# Reading an antibody interface on a lipoyl-binding domain

A histidine, able both to pack against rings and to form hydrogen bonds, sits in a loop of our target, a lipoyl-binding domain-containing protein from Bacillaceae. The site also offers hydrophobic and acidic side chains.

Target sequence: MEHDEIITSPYHGIIKEIIIKENAKIDEGEPLFIIQTLTGENKAIKVGIRGSVQSIEVQVGDEVIPGMVLTYVKDESFIV

Starting antibody Fv: VH: QVQLQESGPGLVKPSQTLSLTCSFSGFSLSTEIIGLGWIRQPSGKGLEWLAYISYEGYADYNPSLKSRLTISKDTSKNQVSLKITSVTAADTAVYFCARSDEAPADYWGQGTLVTVSS VL: DIQMTQSTSSLSASVGDRVTITCRASQRVSRQLAWYQQKPGKAVKLLIYYASNLRSGVPSRFSGSGSGTDYTLTISSLQQEDFATYFCQQFNKLPLTFGQGTKLEIK

Here is the predicted structure of the unmutated complex.
């Protein structure tokens, strides 16, 4: 866990969709979550790393504020 | 240098509206993924989170107090305000503002005491 | 609401002691836990965030650990300036909630 990347929400909103699954591989720029802001705009959460999802810390319908954890990812961007 | 300073009336009569201001420096609530929250502590008691406002201007409130709270920001003045309507003796506390970044309160003001007394 | 419990309200210790303060959540908080230090007349200081991340400028004698519902703050060798009240806080779900505090006093 201390080696995992912490992926947090940059938005105040509601978790609309969780695109990833636990133990799934992700690529750079892949959408991971959809957060609906309080004005109703849907924002995709993307990250610039490749790796594997270690755990998902939210559920659809959860309210989040910036800094709350969405998922932990093991960074594998530099594995040949 | 992040700094926050609370100001308030000191003494408020029951049933009135309590108005608090947090003046801050060293960061911006308009361009950073940062928010500001209000926390209170009655004498000899624990901390109670009251409200939060995001850099986008969205507010959230403790549900137990939501009907009486209003948080707002004025980014041109680097200030965030909290109003609490219809105060009672139960609202007597030290009131803190705190910046929310990677942790929900990474910098705190020194607090301002508000006493509700008839 | 997530209730945070610090079962010890007051703890006496001497300079040089190893001190552990515990915090339990009423449900899993997924390491979204912070530790704060409060001294009378001073601004509250953040020590630890995400359960184990030491804030820049905080002495290395402070550390945090835990997962799920059970979390600890450890001071490896207590210093004179460490006598204070310590609060945990969860930020997994709104409303944000704090433990009741643990006052660390000089023996």
């Amino acid at each position: 866990m201390e080696h995992d990347e912490i992926i947090t929400s940059p938005y105040h909103g509601i978790i609309k969709e969780i695109i990833i699954k636990e133990n799934a591989k992700i690529d750079e720029g892949e959408p991971l979550f959809i957060i609906q802001t309080l004005t109703g705009e849907n924002k995709a959460i993307k990250v610039g790393i490749r790796g594997s999802v270690q755990s998902i810390e939210v559920q659809v319908g959860d309210e989040v504020i910036p800094g709350m954890v969405l998922t932990y990812v093991k960074d594998e961007s530099f594995i040949v | 240098q992040v700094q926050l300073q609370e100001s308030g009336p000191g003494l408020v009569k029951p049933s009135q509206t309590l108005s608090l201001t947090c003046s801050f420096s060293g960061f911006s609530l308009s361009t950073e993924i940062i928010g500001l929250g209000w926390i209170r502590q009655p004498s000899g008691k624990g901390l109670e989170w009251l409200a939060y406002i995001s850099y986008e201007g969205y507010a959230d409130y403790n549900p137990s107090l939501k009907s009486r709270l209003t948080i707002s920001k004025d980014t041109s003045k680097n200030q965030v305000s909290l109003k609490i309507t219809s105060v009672t003796a139960a609202d007597t506390a030290v009131y803190f503002c705190a910046r929310s970044d990677e942790a929900p309160a990474d910098y705190w003001g020194q607090g301002t005491l508000v006493t509700v007394s008839s | 609401d997530i209730q945070m419990t610090q079962s010890t309200s007051s703890l006496s210790a001497s300079v040089g002691d190893r001190v552990t303060i515990t915090c339990r959540a009423s449900q899993r908080v997924s390491r979204q836990l912070a530790w704060y230090q409060q001294k009378p007349g001073k601004a509250v200081k953040l020590l630890i965030y995400y359960a184990s991340n030491l804030r820049s400028g905080v002495p290395s004698r402070f550390s945090g650990s835990g997962s799920g519902t059970d979390y600890t703050l450890t001071i490896s060798s207590l210093q004179q300036e460490d006598f204070a009240t310590y609060f945990c806080q969860q930020f997994n779900k709104l409303p944000l909630t704090f433990g009741q505090g643990t006052k660390l006093e000089i023996k």

All structures and changes in binding here are computed from modelled interfaces, not measured. The prefixes H: and L: mark the antibody's heavy and light chains, each numbered sequentially; unprefixed residues, such as that histidine, His12, are the target's. Each mutant is made from, and compared with, the best so far, called the working design.

## L:Asn92 to Tyr

What does an aromatic ring do here in CDR-L3?

Prediction: The modelled interaction gets stronger. Asparagine only grazes Glu57 and Met68, whereas tyrosine lies against Glu57 and hydrogen-bonds to its backbone, probably thanks to its longer reach. Elsewhere, H:Glu56 gains a bond to the His12 backbone. The substitution is kept.

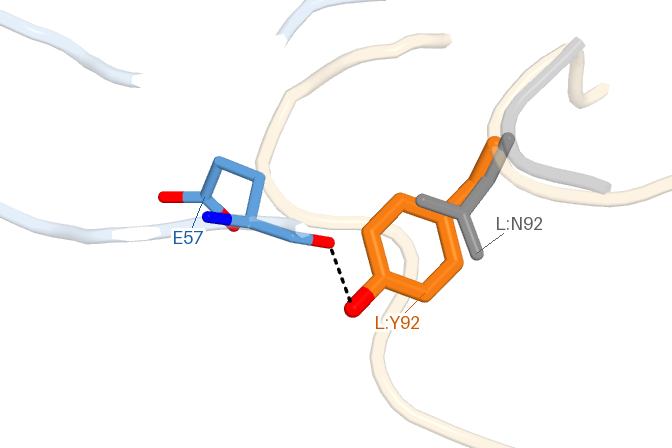
L:Asn92 to Tyr beside Glu57, with the old side chain gray, the new orange and the target blue. In every panel, a dashed line is a polar contact in that particular model; the text counts only contacts that most of the models share.

## H:Gly57 to Asp

How does CDR-H2 respond to an acid replacing glycine?

Prediction: Predicted affinity decreases. Neither residue steadily contacts the target, yet H:Tyr55 and H:Glu56 lose their hydrogen bonds to the backbones of Pro10 and His12. Glycine may permit a loop shape that positions these neighbours.

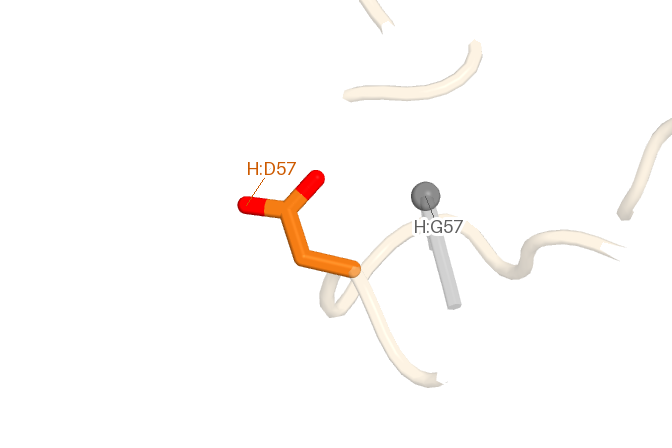
H:Gly57 to Asp, with no target residue close enough to draw.

## H:Tyr52 to Asp and L:Tyr92 to Leu

What if tyrosines in CDR-H2 and CDR-L3 change together?

Prediction: The mutant is far inferior by the score. The rings previously rested on His12 and Ile65, and on Glu57, respectively; now the complex cannot be reliably modelled. Lost packing is plausible, but neither substitution can be singled out.

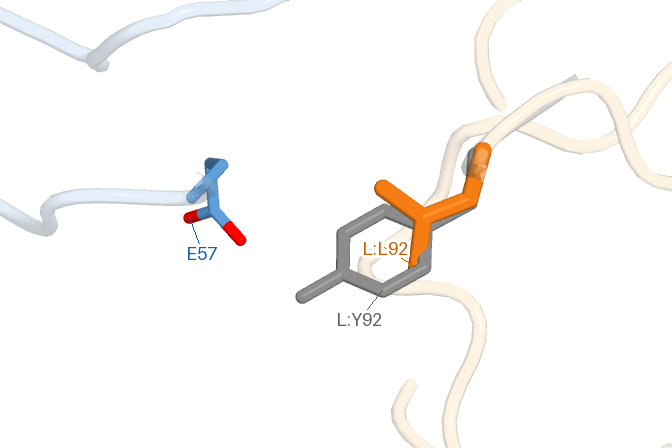
L:Tyr92 to Leu near Glu57, overlaid on the working design's pose.

## H:Ser54 to Leu and H:Glu56 to Gln

Suppose CDR-H2 gains bulk and sheds a charge?

Prediction: The modelled interaction gets much weaker. Serine touched His12 and glutamate bonded to its backbone. Leucine might crowd this spot, though the new arrangement is uncertain and either change could be responsible.

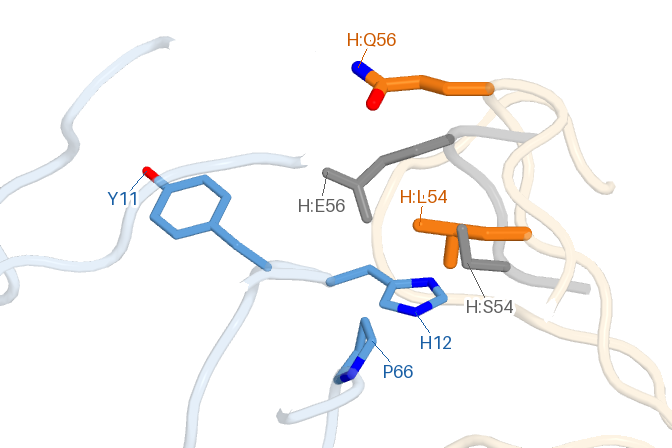
H:Ser54 to Leu and H:Glu56 to Gln near Tyr11, His12 and Pro66, overlaid on the working design's pose.

## L:Leu94 to Val

What follows from one carbon fewer in CDR-L3?

Prediction: Predicted affinity decreases. Leucine nestles against Glu63, Ile65 and Met68, which valine scarcely reaches. Hydrophobic character apparently needs enough length here.

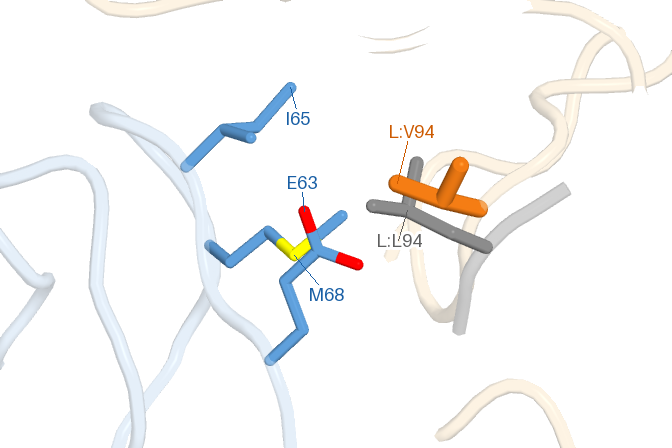
L:Leu94 to Val beside Glu63, Ile65 and Met68.

## H:Ala59 to Gln

And a longer, polar side chain in CDR-H2?

Prediction: This mutant is inferior by the score. Both residues merely brush His12, but H:Tyr55 and H:Glu56 again lose their bonds to the target backbone, suggesting a disturbed loop.

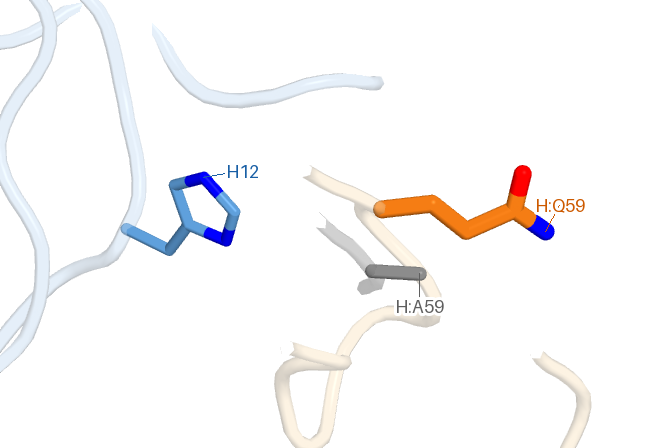
H:Ala59 to Gln beside His12.

## L:Ser30 to Arg and L:Lys93 to Trp

How do larger residues fare in CDR-L1 and CDR-L3?

Prediction: Computed affinity decreases sharply. Serine hydrogen-bonded to Glu57 and, through its backbone, to Tyr72; lysine skimmed Asp62 and Met68. Arginine might seem suited to an acidic neighbour, but with no trustworthy pose, the cause stays open.

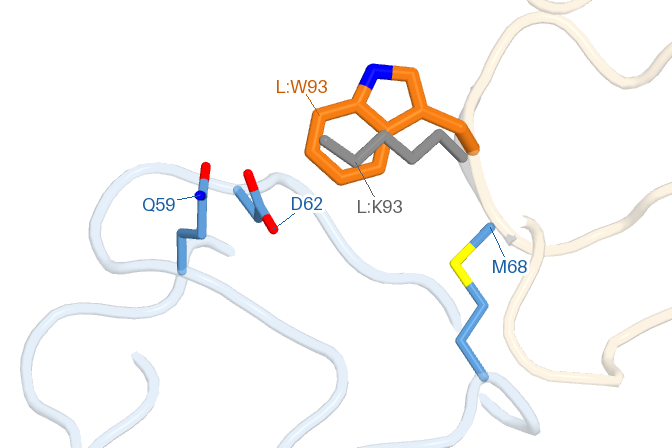
L:Lys93 to Trp near Gln59, Asp62 and Met68, overlaid on the working design's pose.

## L:Tyr92 to His

Does the kind of ring matter at this CDR-L3 position?

Prediction: Predicted affinity is about unchanged. Histidine loses the bond to the Glu57 backbone but still lies against that residue, as L:Ser30 now does too. Ring packing may matter more than the bond. Tyrosine stays.

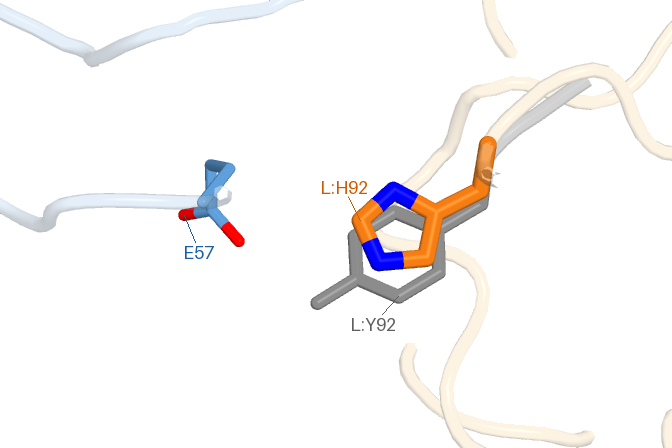
L:Tyr92 to His beside Glu57.

## H:Tyr58 to Trp and L:Arg31 to Thr

What about a bigger ring in CDR-H2 with a shorter residue in CDR-L1?

Prediction: The modelled interaction gets weaker. Tyrosine fitted against His12, Leu38 and Thr39, and arginine against Tyr72. Either fit may suffer, but the mutant's placement is too uncertain to tell.

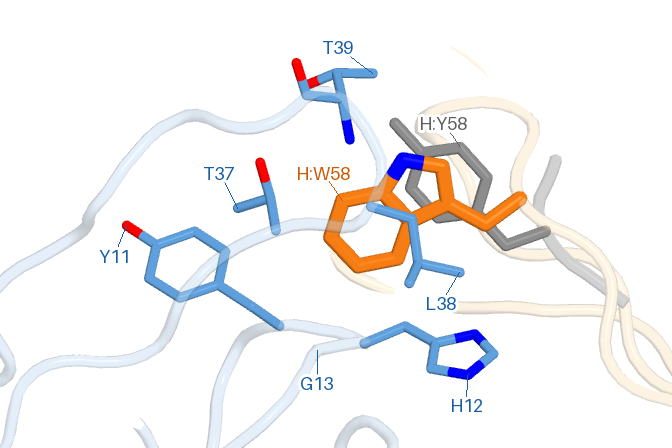
H:Tyr58 to Trp among His12, Thr37, Leu38 and Thr39.

## H:Tyr52 to Arg and L:Tyr92 to Leu

What if a positive charge in CDR-H2 accompanies leucine in CDR-L3?

Prediction: Predicted affinity decreases greatly. The rings that met His12, Ile65 and Glu57 are gone, and no dependable pose emerges. Both mutants at H:Tyr52 share the leucine, so we cannot blame charge alone.

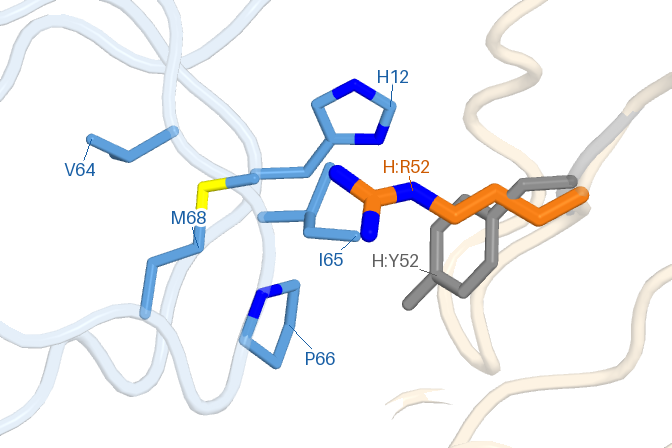
H:Tyr52 to Arg near His12, Ile65 and Pro66, overlaid on the working design's pose.

## H:Ala59 to Tyr and L:Gln32 to His

Where do new rings in CDR-H2 and CDR-L1 lead?

Prediction: By the score, the pair is far inferior. Alanine hardly met His12, while glutamine touched Val69 and bonded to its backbone. Rigid rings may fit poorly, though the new contacts cannot be resolved.

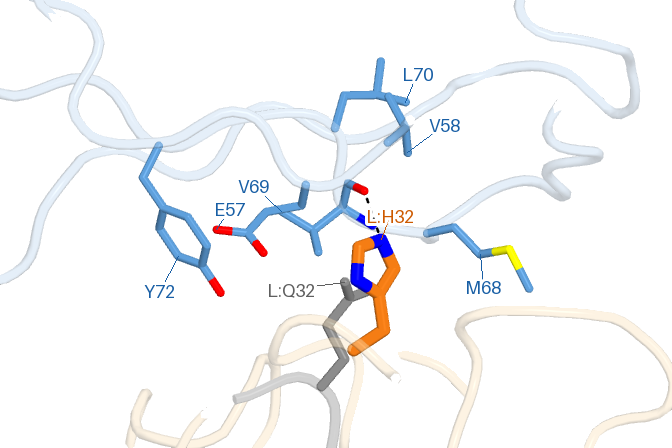
L:Gln32 to His near Glu57, Met68, Val69 and Tyr72.

## H:Ile33 to Gly and H:Asp60 to Ser

What happens when side chains shrink in CDR-H1 and CDR-H2?

Prediction: The modelled interaction gets much stronger. Aspartate held a negative charge near Glu63; serine instead hydrogen-bonds to Glu63 and His12, and H:Ser54 also gains a bond to His12. Glycine gives up most of isoleucine's contact with Pro10 and Pro66. Relief of repulsion is a likely explanation, but neither substitution is tested alone. Both enter the working design.

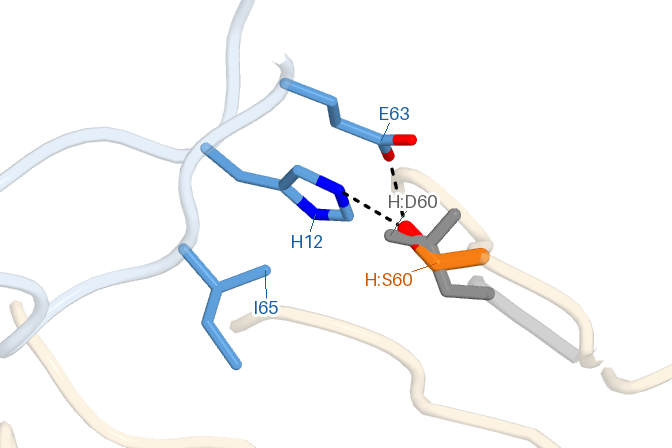
H:Asp60 to Ser beside His12, Glu63 and Ile65.

## L:Arg28 to Asp and L:Leu94 to Ser

How does a charge reversal in CDR-L1 combine with serine in CDR-L3?

Prediction: Expected affinity decreases steeply. Arginine formed a salt bridge with Glu57, and leucine covered Glu63, Ile65 and Met68. Repulsion and lost packing could both contribute, although no reliable structure confirms this.

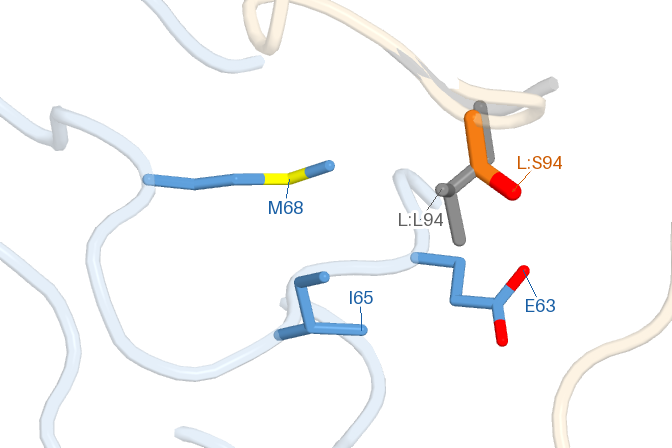
L:Leu94 to Ser beside Glu63, Ile65 and Met68.

## L:Tyr50 to Leu

What does trading aromatic for aliphatic do in CDR-L2?

Prediction: The two are about level by the score. Leucine keeps contact with Ile6 but loses tyrosine's packing against Val69 and its bond to the Gly67 backbone, so these seem to bring little net benefit. The working design stands.

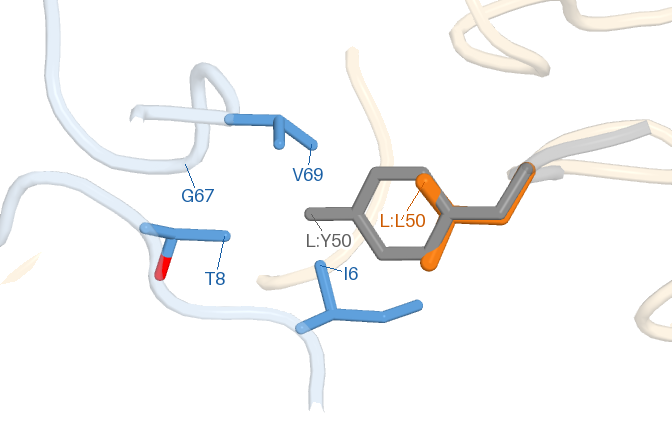
L:Tyr50 to Leu near Ile6, Thr8, Gly67 and Val69.

## L:Leu94 to Asp

Suppose this CDR-L3 leucine becomes an acid of similar size?

Prediction: The modelled interaction gets far weaker. The pose is unsettled, but a carboxylate in leucine's place would face acidic Glu63 and nonpolar Ile65 and Met68, probably suiting none of them.

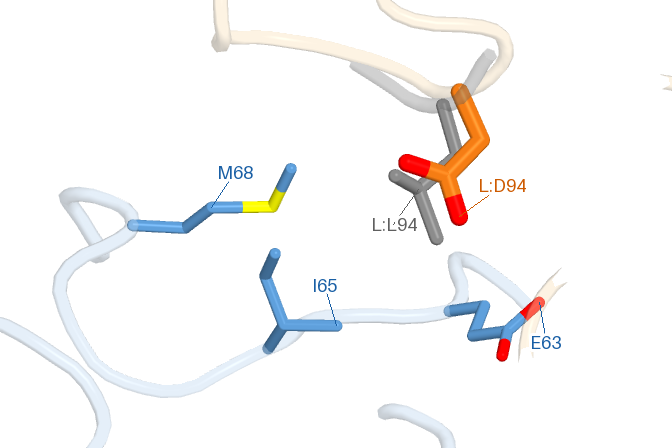
L:Leu94 to Asp near Glu63, Ile65 and Met68, overlaid on the working design's pose.

## H:Glu56 to Thr

What comes of a short, neutral residue here in CDR-H2?

Prediction: Predicted affinity decreases markedly. Glutamate lay against Tyr11 and His12 and bonded to the His12 backbone; threonine makes no lasting contact. H:Tyr58 also loses hydrogen bonds to His12 and Thr39, suggesting that these contacts support one another.

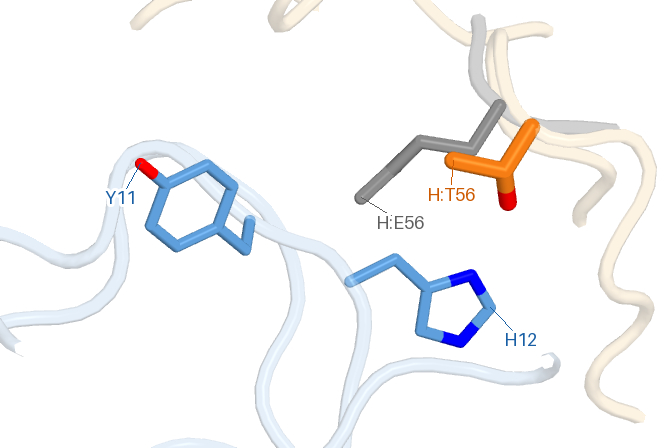
H:Glu56 to Thr beside Tyr11 and His12.

## L:Lys93 to Trp

How does this CDR-L3 tryptophan behave alone?

Prediction: It is inferior by the score. Tryptophan presses on Asp62, which lysine only skimmed, but L:Tyr92 stops packing against Glu57. That loss, or removing a positive charge near an acid, may outweigh the new contact.

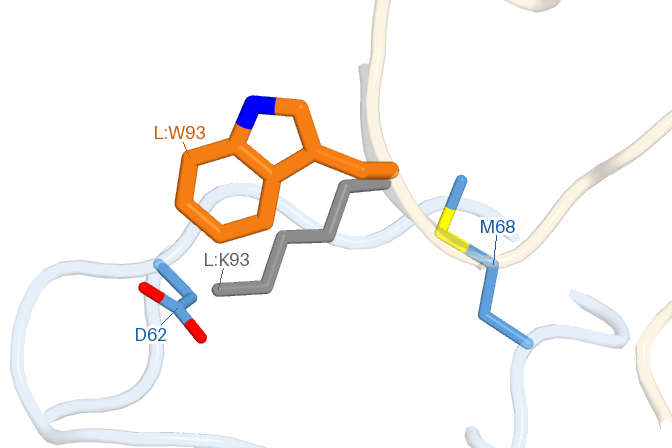
L:Lys93 to Trp beside Asp62 and Met68.

## L:Tyr50 to Thr

What about a small polar residue in CDR-L2?

Prediction: Predicted affinity increases. Threonine maintains none of tyrosine's contacts with Ile6, Gly67 and Val69. However, L:Tyr92 now reaches Val69, and L:Lys93 bonds to the Glu57 backbone. Perhaps threonine lets CDR-L3 settle in a way that tyrosine and leucine do not. The substitution is kept.

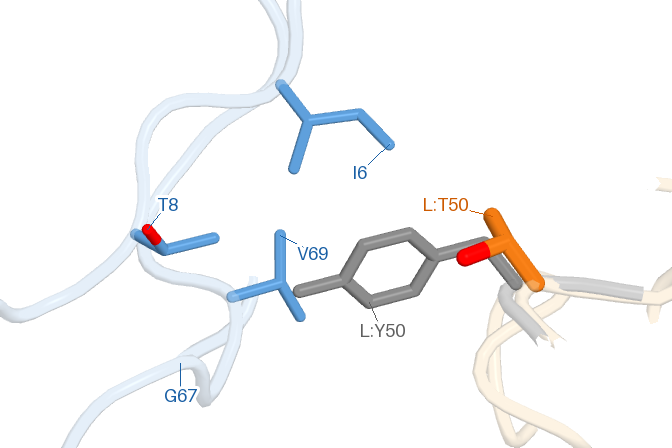
L:Tyr50 to Thr near Ile6, Thr8, Gly67 and Val69.

## What does this target want?

The best design overall carries H:Ile33 to Gly, H:Asp60 to Ser, L:Tyr50 to Thr and L:Asn92 to Tyr. It is far superior to the start by the score, and its interface is confidently modelled.

Final sequence: VH: QVQLQESGPGLVKPSQTLSLTCSFSGFSLSTEGIGLGWIRQPSGKGLEWLAYISYEGYASYNPSLKSRLTISKDTSKNQVSLKITSVTAADTAVYFCARSDEAPADYWGQGTLVTVSS VL: DIQMTQSTSSLSASVGDRVTITCRASQRVSRQLAWYQQKPGKAVKLLIYTASNLRSGVPSRFSGSGSGTDYTLTISSLQQEDFATYFCQQFYKLPLTFGQGTKLEIK

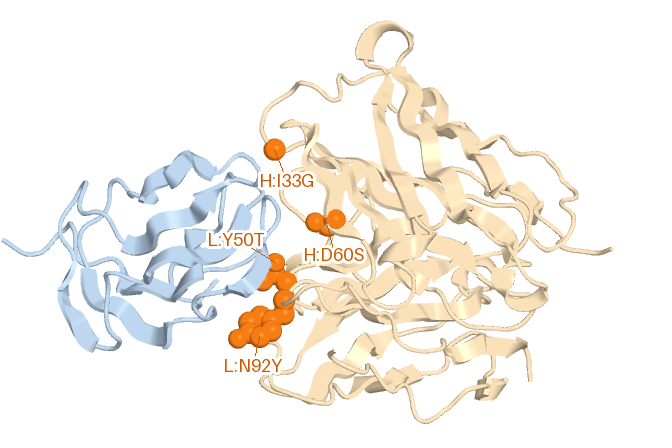
The final complex, with the target pale blue, the binder pale orange and the substituted side chains as orange spheres.

Around His12, the predictions favor aromatic packing from H:Tyr52 and H:Tyr58, with hydrogen bonds from H:Ser54, H:Glu56 and H:Ser60. Of these, only H:Glu56 is probed alone. Small residues at H:Gly57 and H:Ala59 appear to preserve the loop's fit.

Against Ile65 and Met68, they favor a hydrophobic side chain with the reach of L:Leu94. Around Glu57 and Asp62, they favor a ring such as L:Tyr92, accompanied by small, polar L:Ser30 and positive L:Arg28 and L:Lys93. Small L:Thr50 is preferred despite making fewer contacts itself.

The predictions argue against acids facing Glu63, shortening L:Leu94 or H:Glu56, and added bulk that costs neighbouring residues their contacts.